Target, Ubiquitin-like domain-containing protein: MFPIFVKTLTGETLTIDVCADYDVEYIKEVIEEKLGIFVEQQRLIWAGREIFYGTICSQNIAKESTLHVIFRFRGGD

Starting antibody Fv (heavy chain H: and light chain L:, each numbered sequentially): VH: EVQLVQSGGDLVQPGGSLRLSCAVSGFTFDSSLDTWVRQAPGRGLEWVSLIGSDGSTNYADSVKGRFTISRDNSKNTLYLQMNSLRVEDTAVYYCARLDVDYRTGDYRAYWGQGTLVTVSS VL: DIQMTQSPSALSASVGDRVTITCQASQDVFSLLNWYQQKPGKAPKLLIYDADILHTGVPSRFSGGGSGTDFTFTISSLQPEDIATYYCHQIWDSSWTFGQGTKVELK

The two are predicted to dock like this:
Amino acid sequence: MFPIFVKTLTGETLTIDVCADYDVEYIKEVIEEKLGIFVEQQRLIWAGREIFYGTICSQNIAKESTLHVIFRFRGGD
Amino acid sequence: EVQLVQSGGDLVQPGGSLRLSCAVSGFTFDSSLDTWVRQAPGRGLEWVSLIGSDGSTNYADSVKGRFTISRDNSKNTLYLQMNSLRVEDTAVYYCARLDVDYRTGDYRAYWGQGTLVTVSS
Amino acid sequence: DIQMTQSPSALSASVGDRVTITCQASQDVFSLLNWYQQKPGKAPKLLIYDADILHTGVPSRFSGGGSGTDFTFTISSLQPEDIATYYCHQIWDSSWTFGQGTKVELK
Repeated sequence: MFPIFVKTLTGETLTIDVCADYDVEYIKEVIEEKLGIFVEQQRLIWAGREIFYGTICSQNIAKESTLHVIFRFRGGD
Repeated sequence: EVQLVQSGGDLVQPGGSLRLSCAVSGFTFDSSLDTWVRQAPGRGLEWVSLIGSDGSTNYADSVKGRFTISRDNSKNTLYLQMNSLRVEDTAVYYCARLDVDYRTGDYRAYWGQGTLVTVSS
Repeated sequence: DIQMTQSPSALSASVGDRVTITCQASQDVFSLLNWYQQKPGKAPKLLIYDADILHTGVPSRFSGGGSGTDFTFTISSLQPEDIATYYCHQIWDSSWTFGQGTKVELK
């Protein structure tokens, strides 16, 4: 296991421990546990692009990499 | 109701210093980022600086090394220390806060009323 | 820094007209693009956030669209109180750049 970092729009940083063979969906599941934001509202950005699938390894996410998460909330009235 | 009340604008000479304040009142959400934006007379909006919820800071190139953003959480007040002021720093300065409520997904921006800084001999 | 280019820089329209303003980013900003309205002597007012989400209390005649680098802002039926300058603003990277603004005037 090794740490990676996920940074929010407002500057909050989460540390998430991962293995290379974990699905990137695991990152969204940890974010939901920590922040209460549903997985389907999360958009992960890595290396300048949104990622949707694959493993930590297949996405070339190394130890202490920093990802970004954007939240897409449905507004309305 | 969240309100941002600004103070500290003044007329100063080139090379002078000034500290702007922005007092935040009312309820805020789980995570916030604070920023300063300026507008020279007859010109558009120009971003100046920000401070993230983690305390990280960033600055526009035009002010880097001369301006310092800071926040006093005990007073819920945002500051902009402006040193080595130049005529081109003349503008109305706005503070703003970006809030996120993780429970509801609310995403809001709040702006102060603006304060004039004039740099002139 | 990410450059934000608005078009047009100014326009004139009549009450009831459909008004469209575009904003182009020099790099991908995903959906992190806001639209502001500013009237003379007033602070900017947030109208649209996250490219297409209407801020609370904003009339439904305002709308936004686009993602990545190309964004639009629309007033479906211009009202006299909509005379203002409109700005796009990216909040993806720490440079937080604004477009140069679009002044909307009544014909």

All structures and binding effects described here are predicted by computation, and none has been measured.

## Mutant 1: H:S31K + H:G105M

In the starting design, H:Ser31 in CDR-H1 hydrogen-bonds to target Thr10, and H:Gly105 in CDR-H3 only grazes target Phe73. The double substitution enhances predicted affinity and becomes the baseline.

H:Lys31 forms a salt bridge with Glu12, while H:Met105 lies against Ile37, Gln41, Phe71 and Phe73. H:Tyr107, L:Tyr49 and L:Asp50 also meet Phe73, although L:Asp50 and L:Asp52 lose their salt bridges to Arg72. The new charge pair and the covering of hydrophobic surface may both contribute.

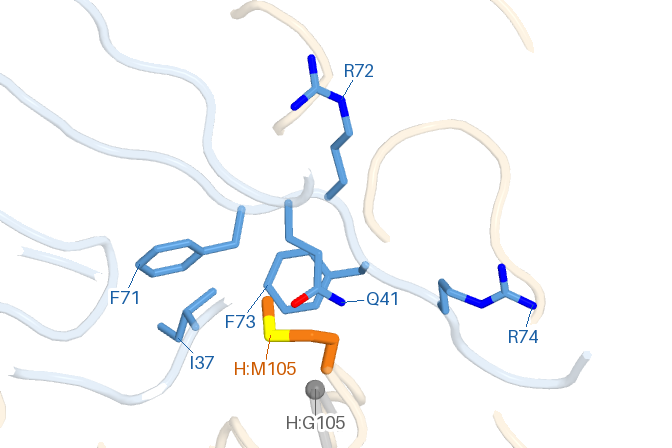
H:G105M near target Ile37, Gln41, Phe71 and Phe73, with the old side chain gray, the new one orange and target residues blue. The close-ups each come from a single predicted structure, whose polar contacts are dashed; the text follows the consensus of the predictions, so the two can differ.

## Mutant 2: H:D106V + L:L32N

H:Asp106 in CDR-H3 brushes target Phe73, and L:Leu32 in CDR-L1 rests on target Ile70. These mutations yield a looser predicted binder than the baseline and are discarded.

H:Val106 finds no stable partner, and L:Asn32 hardly reaches Ile70. A polar amide is probably a poor match for isoleucine, though the heavy-chain mutation may share the cost.

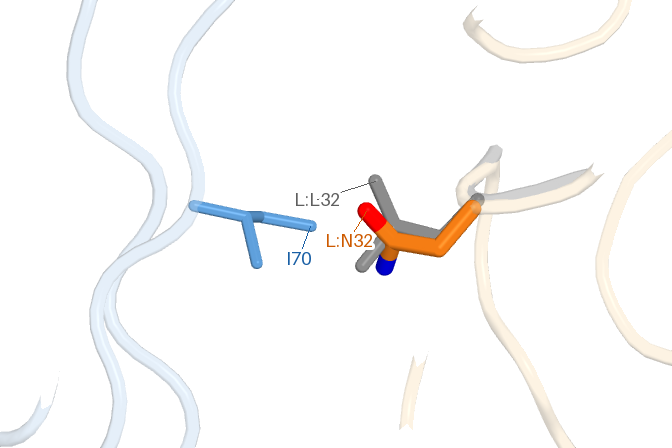
L:L32N beside target Ile70.

## Mutant 3: H:Y102D

H:Tyr102 in CDR-H3 hydrogen-bonds to target Thr10 and covers Ile37 and Phe71. The binder bearing H:Y102D is predicted to stick worse than the baseline, so tyrosine stays.

H:Asp102 makes no lasting contact with the target. Tyrosine offers a ring for the nonpolar residues and a hydroxyl for hydrogen bonding, and a short, charged side chain apparently replaces neither.

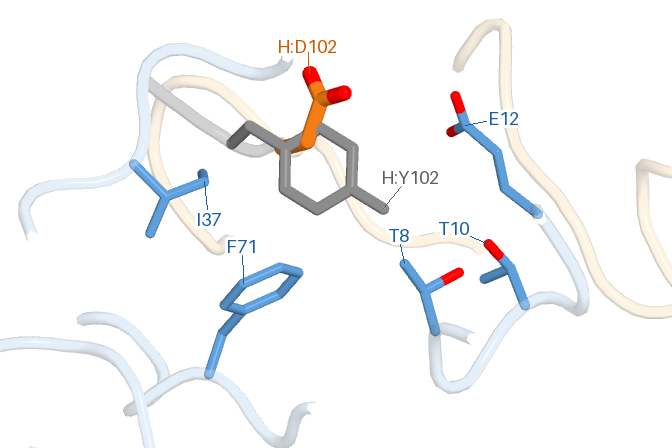
H:Y102D with target Thr10, Ile37 and Phe71.

## Mutant 4: H:Y102L + L:D50V

This mutant replaces the same tyrosine, which spans target Thr10, Ile37 and Phe71, along with L:Asp50, a CDR-L2 residue lying against Phe73. The pair reduces predicted affinity and is dropped.

H:Leu102 retains only Ile37, and L:Val50 contacts Leu9 and Ile70 instead of Phe73. The antibody also settles differently on the target, drawing H:Lys31 away from close packing with Glu12 and H:Tyr107 away from Phe73. Hydrophobicity alone may be insufficient at H:102, but the second mutation and the movement complicate that reading.

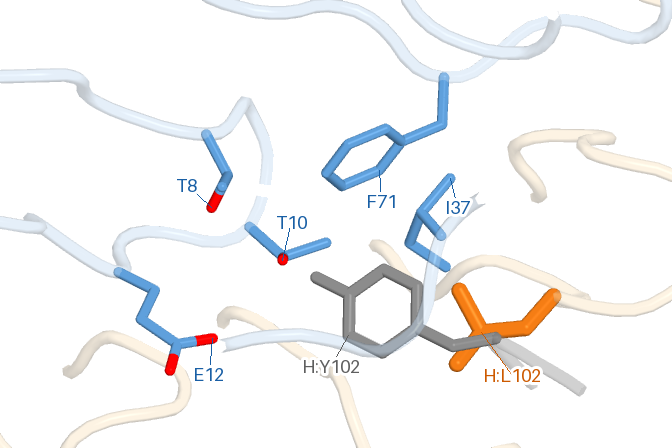
H:Y102L with target Thr10, Ile37 and Phe71.

## Mutant 5: H:D54L + H:M105Q

H:Asp54 in CDR-H2 sits against target Gly11, and H:Met105 contacts Ile37, Gln41, Phe71 and Phe73. The combination yields a far looser predicted binder and is not kept.

No reliable bound arrangement emerges, so new contacts cannot be assigned. Glutamine is close to methionine in length but polar, which could disfavor it on this largely hydrophobic surface. The leucine at H:54 could also be responsible.

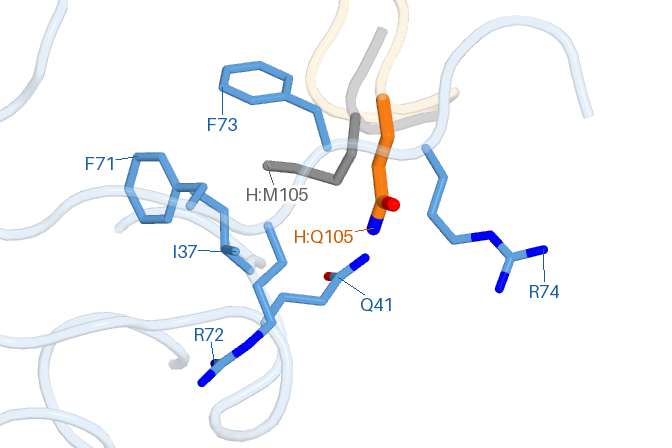
H:M105Q laid onto the earlier design's pose, with target Ile37, Gln41, Phe71 and Phe73.

## Mutant 6: L:W92F

L:Trp92 in CDR-L3 lies across the target's strand residues Ile45, His68 and Ile70. The binder bearing L:W92F is expected to stick about as well as the baseline, which stays unchanged.

L:Phe92 keeps only Ile45, while H:Asp54 gains a hydrogen bond to the backbone of Thr13. A smaller aromatic ring seems adequate here, perhaps because it still covers Ile45.

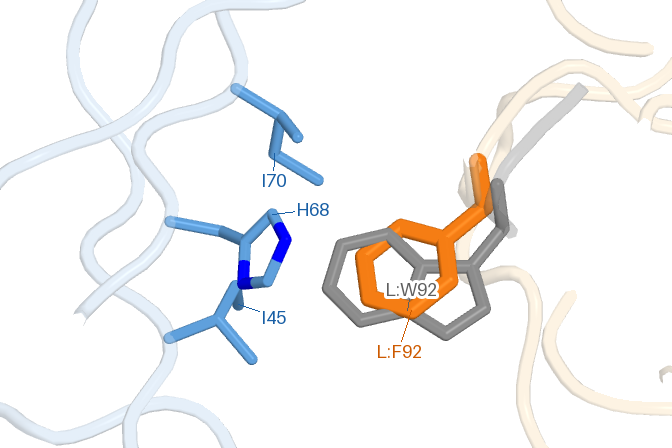
L:W92F with target Ile45, His68 and Ile70.

## Mutant 7: L:F30Y + L:I53D

L:Phe30 in CDR-L1 contacts target Ile45, Arg49 and Ile70, and L:Ile53 in CDR-L2 leans on Phe73. The substitutions reduce predicted affinity and are set aside.

L:Tyr30 keeps both isoleucines and hydrogen-bonds to the backbone of Gly48 and Arg49. L:Asp53 only skims Arg72, Phe73 and Gly75. Losing a nonpolar neighbor of Phe73 may outweigh the added hydrogen bonds, although neither mutation is tested alone.

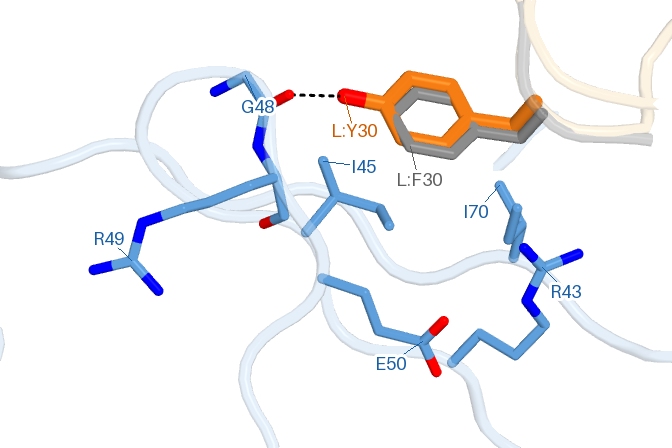
L:F30Y with target Ile45, Gly48, Arg49 and Ile70.

## Mutant 8: L:I91F

L:Ile91 in CDR-L3 touches target Leu9. L:I91F yields a binder predicted to be roughly equivalent to the baseline and is not adopted.

L:Phe91 makes only slight contact with Leu9, and L:Ile53 picks up Arg74. The extra bulk seems to be accommodated without adding useful packing.

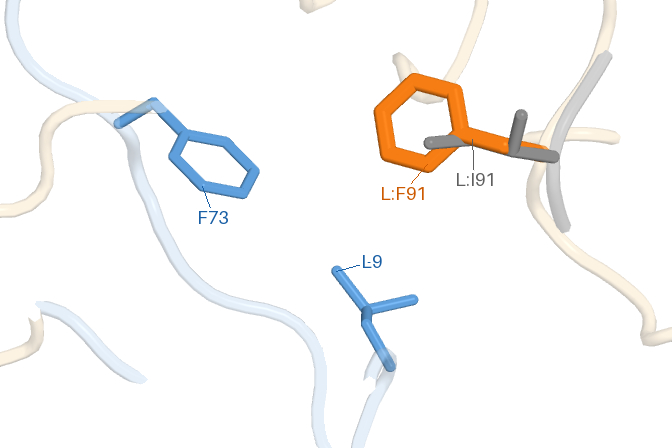
L:I91F with target Leu9 and Phe73.

## Mutant 9: H:K31G + H:S53N

H:Lys31 forms the salt bridge to target Glu12, and H:Ser53 in CDR-H2 hydrogen-bonds to the Thr10 backbone through both its main chain and its side chain. The binder bearing these mutations is predicted to stick worse, and the baseline stands.

H:Gly31 is left with a faint contact to Thr10. H:Asn53 preserves the main-chain bond but turns its side chain to hydrogen-bond with Glu12. That neutral interaction probably does not make up for the lost salt bridge and serine bond.

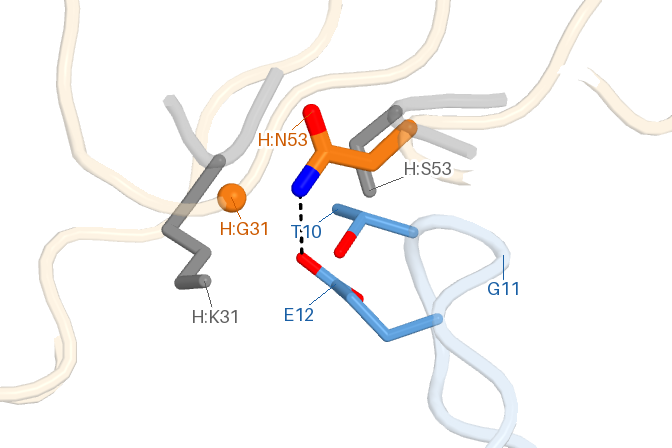
H:S53N and H:K31G with target Thr10, Gly11 and Glu12.

## Mutant 10: H:D106P + L:D50E

H:Asp106 lightly touches target Phe73, while L:Asp50 rests more fully against it. The double substitution lowers predicted affinity and is not retained.

H:Pro106 contacts Phe73, L:Glu50 makes a backbone hydrogen bond with Arg72, and L:Asp52 regains its salt bridge to that arginine. However, H:Met105 loses Phe71. Proline may constrain CDR-H3 unfavorably beside the methionine, and the restored Arg72 interactions do not appear to compensate.

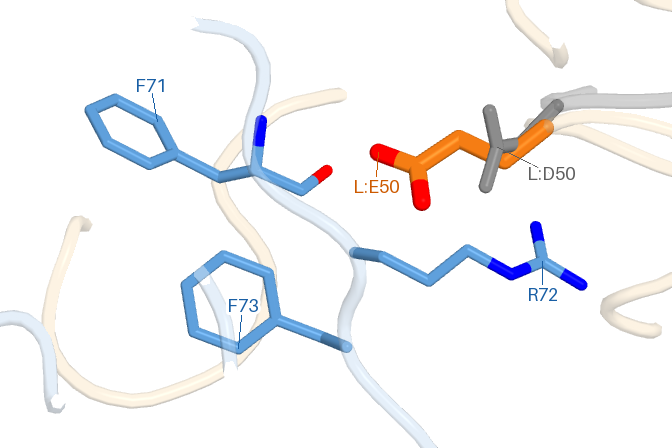
L:D50E with target Phe71, Arg72 and Phe73.

## Mutant 11: H:S53N + L:F30L

H:Ser53 bonds to the backbone of target Thr10, and L:Phe30 covers Ile45, Arg49 and Ile70. Together the mutations yield a looser modelled binder and are dropped.

H:Asn53 again keeps the main-chain bond and reaches Glu12. L:Leu30 merely brushes Arg43, Ile45 and Ile70, while L:Trp92 loses His68 and L:Asp50 loses Phe73. Leucine seems to cover the strand surface less well than a ring, but asparagine, shared with mutant 9, may also be unfavorable.

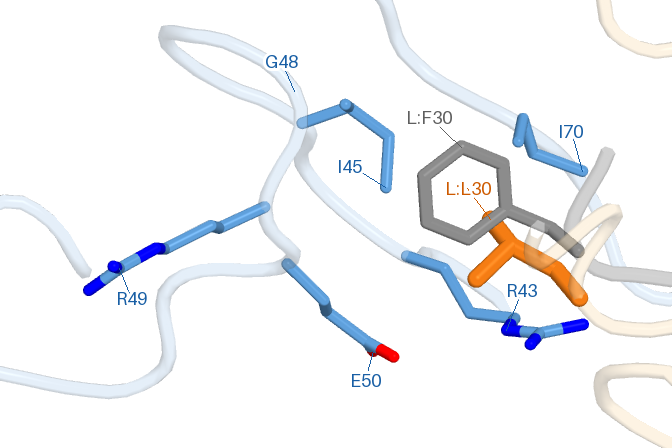
L:F30L with target Arg43, Ile45, Arg49 and Ile70.

## Mutant 12: H:D54N + L:I53Y

H:Asp54 adjoins target Gly11, and L:Ile53 contacts Phe73. The binder bearing both mutations is expected to stick worse than the baseline, so neither is carried forward.

H:Asn54 has only marginal contact with Gly11 and Thr13. L:Tyr53 extends along Phe73, Arg74 and Gly75 and hydrogen-bonds to the Phe73 backbone. These contacts do not readily explain the decline, though the weaker contact at Gly11 may play a part.

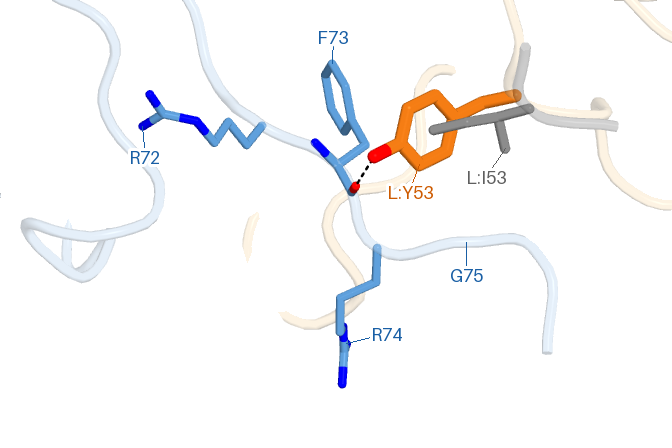
L:I53Y with target Arg72, Phe73, Arg74 and Gly75.

## Mutant 13: H:G52K

H:Gly52 in CDR-H2 scarcely contacts target Thr10. The H:G52K substitution enhances predicted affinity, and this mutant becomes the baseline.

H:Lys52 lies along Thr10 and Gly11, and H:Leu33 gains contact with Leu9. No salt bridge appears, so the benefit likely comes from the long side chain filling space beside the target loop.

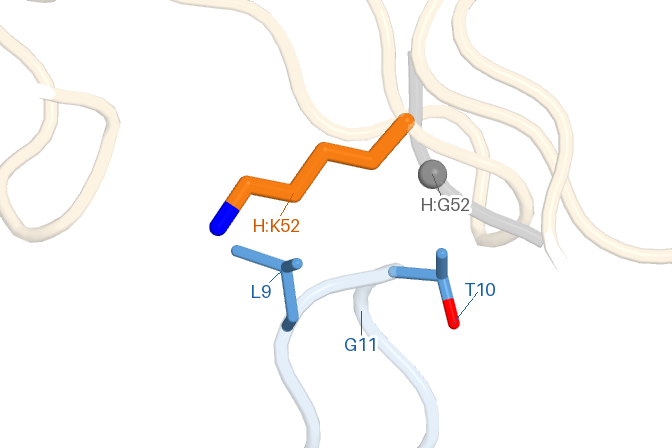
H:G52K with target Leu9, Thr10 and Gly11.

## Mutant 14: L:S31D + L:W92Q

L:Ser31 in CDR-L1 hydrogen-bonds to target Arg43, and L:Trp92 covers Ile45, His68 and Ile70. The pair yields a looser predicted binder and is discarded.

L:Asp31 forms a salt bridge with Arg43, but L:Gln92 holds no persistent contact. Since phenylalanine is tolerated at L:92, losing the aromatic ring is the likelier cause, though it is not isolated here.

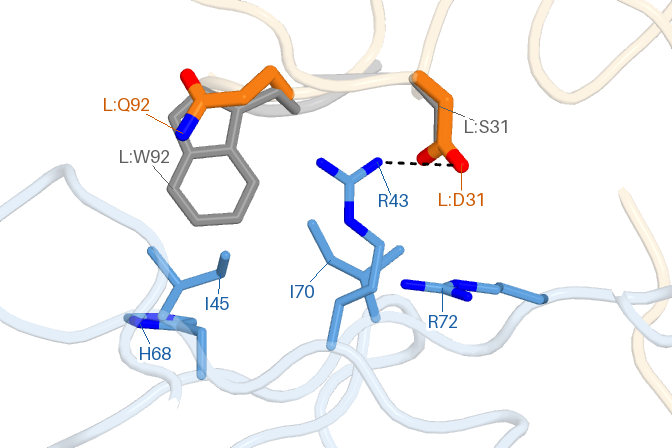
L:S31D and L:W92Q with target Arg43, Ile45, His68 and Ile70.

## Mutant 15: H:K52T

H:Lys52 runs alongside target Thr10 and Gly11. The binder bearing H:K52T is predicted to stick worse than the baseline, and lysine remains.

H:Thr52 reaches only Gly11, and H:Leu33 loses Leu9. Both threonine and glycine fall short of lysine, which suggests that this position needs length to engage Thr10.

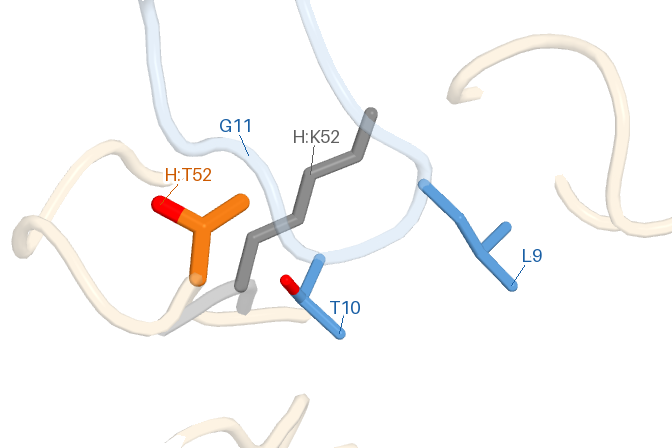
H:K52T with target Leu9, Thr10 and Gly11.

## Mutant 16: H:L33M + H:Y107L

H:Leu33 in CDR-H1 contacts target Leu9 and Thr10, and H:Tyr107 in CDR-H3 contacts Phe73. The double substitution enhances predicted affinity and is carried forward as the baseline.

H:Met33 and H:Leu107 keep the same partners. Elsewhere, H:Met105 gains a main-chain hydrogen bond with Gly75, and L:Leu32 meets Leu9 as L:Ile91 leaves it. The flexible methionine and smaller leucine may let the loops settle more closely, but their contributions cannot be separated.

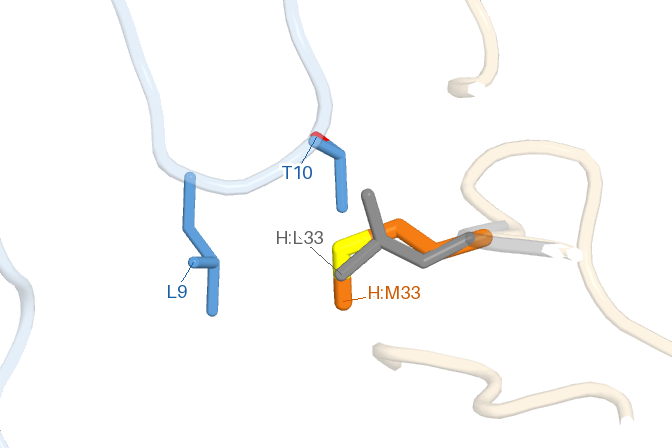
H:L33M with target Leu9 and Thr10.

## Mutant 17: H:M105L + L:F30E

H:Met105 now contacts target Ile37, Phe71, Phe73 and Arg74, with main-chain hydrogen bonds to Arg74 and Gly75. L:Phe30 covers Ile45, Arg49 and Ile70. The mutations yield a looser predicted binder and are not kept.

H:Leu105 preserves the hydrogen bonds and both phenylalanine contacts and touches Gln41, but loses Ile37 and its packing against Arg74. L:Glu30 forms a salt bridge with Arg43 and keeps Ile70, giving up Ile45 and Arg49. Reduced hydrophobic coverage at either position could account for the result.

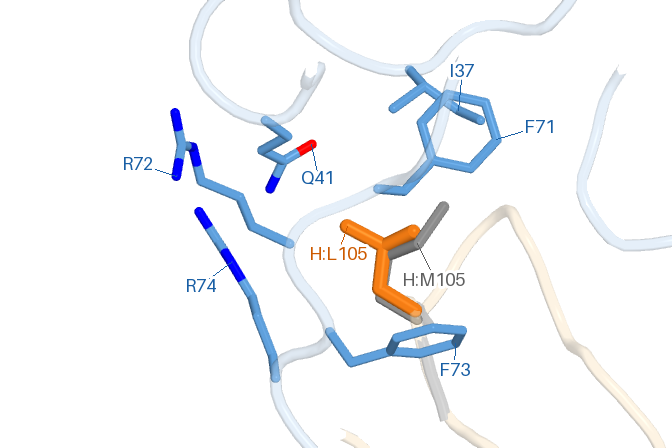
H:M105L with target Ile37, Gln41, Phe71, Phe73 and Arg74.

## Final design and target preferences

The best design is mutant 16, which carries H:S31K + H:L33M + H:G52K + H:G105M + H:Y107L. It is predicted to bind far better than the starting design, and its interface is modelled with confidence.

Final sequence: VH: EVQLVQSGGDLVQPGGSLRLSCAVSGFTFDKSMDTWVRQAPGRGLEWVSLIKSDGSTNYADSVKGRFTISRDNSKNTLYLQMNSLRVEDTAVYYCARLDVDYRTMDLRAYWGQGTLVTVSS VL: DIQMTQSPSALSASVGDRVTITCQASQDVFSLLNWYQQKPGKAPKLLIYDADILHTGVPSRFSGGGSGTDFTFTISSLQPEDIATYYCHQIWDSSWTFGQGTKVELK

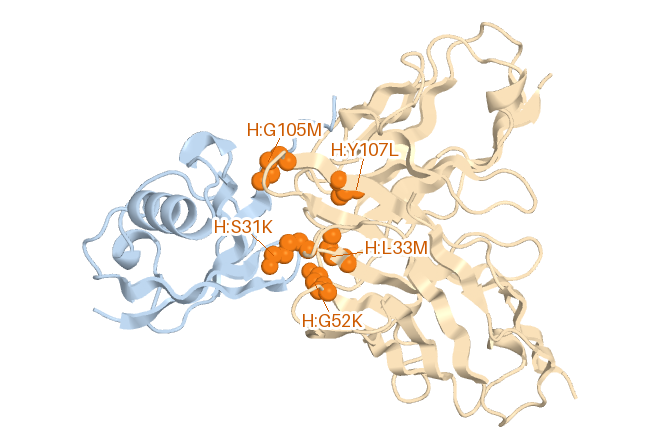
The final complex, with the target pale blue, the binder pale orange and side chains that differ from the start shown as orange spheres.

Around the target's Leu9 to Glu12 segment, the predictions favor close packing supported by polar bonds. Lysine at H:52 supplies reach and hydrogen-bonds to the Leu9 backbone in the final model. H:Met33 covers Leu9 and Thr10, H:Ser53 bonds to the Thr10 backbone, H:Asp54 adjoins Gly11, and H:Lys31 pairs with Glu12.

At target Ile37, Phe71 and Phe73, they favor tyrosine at H:102 and a long nonpolar side chain at H:105, with H:Leu107, L:Tyr49 and L:Ile53 surrounding Phe73. On the strand surface formed by Ile45, His68 and Ile70, they favor phenylalanine at L:30, leucine at L:32 and an aromatic ring at L:92.

The predictions disfavor shortening H:52 and placing aspartate at H:102, each shown by a single mutation. Paired mutations further suggest avoiding polar replacements for the hydrophobic contacts, even when the mutant gains a salt bridge to target Arg43.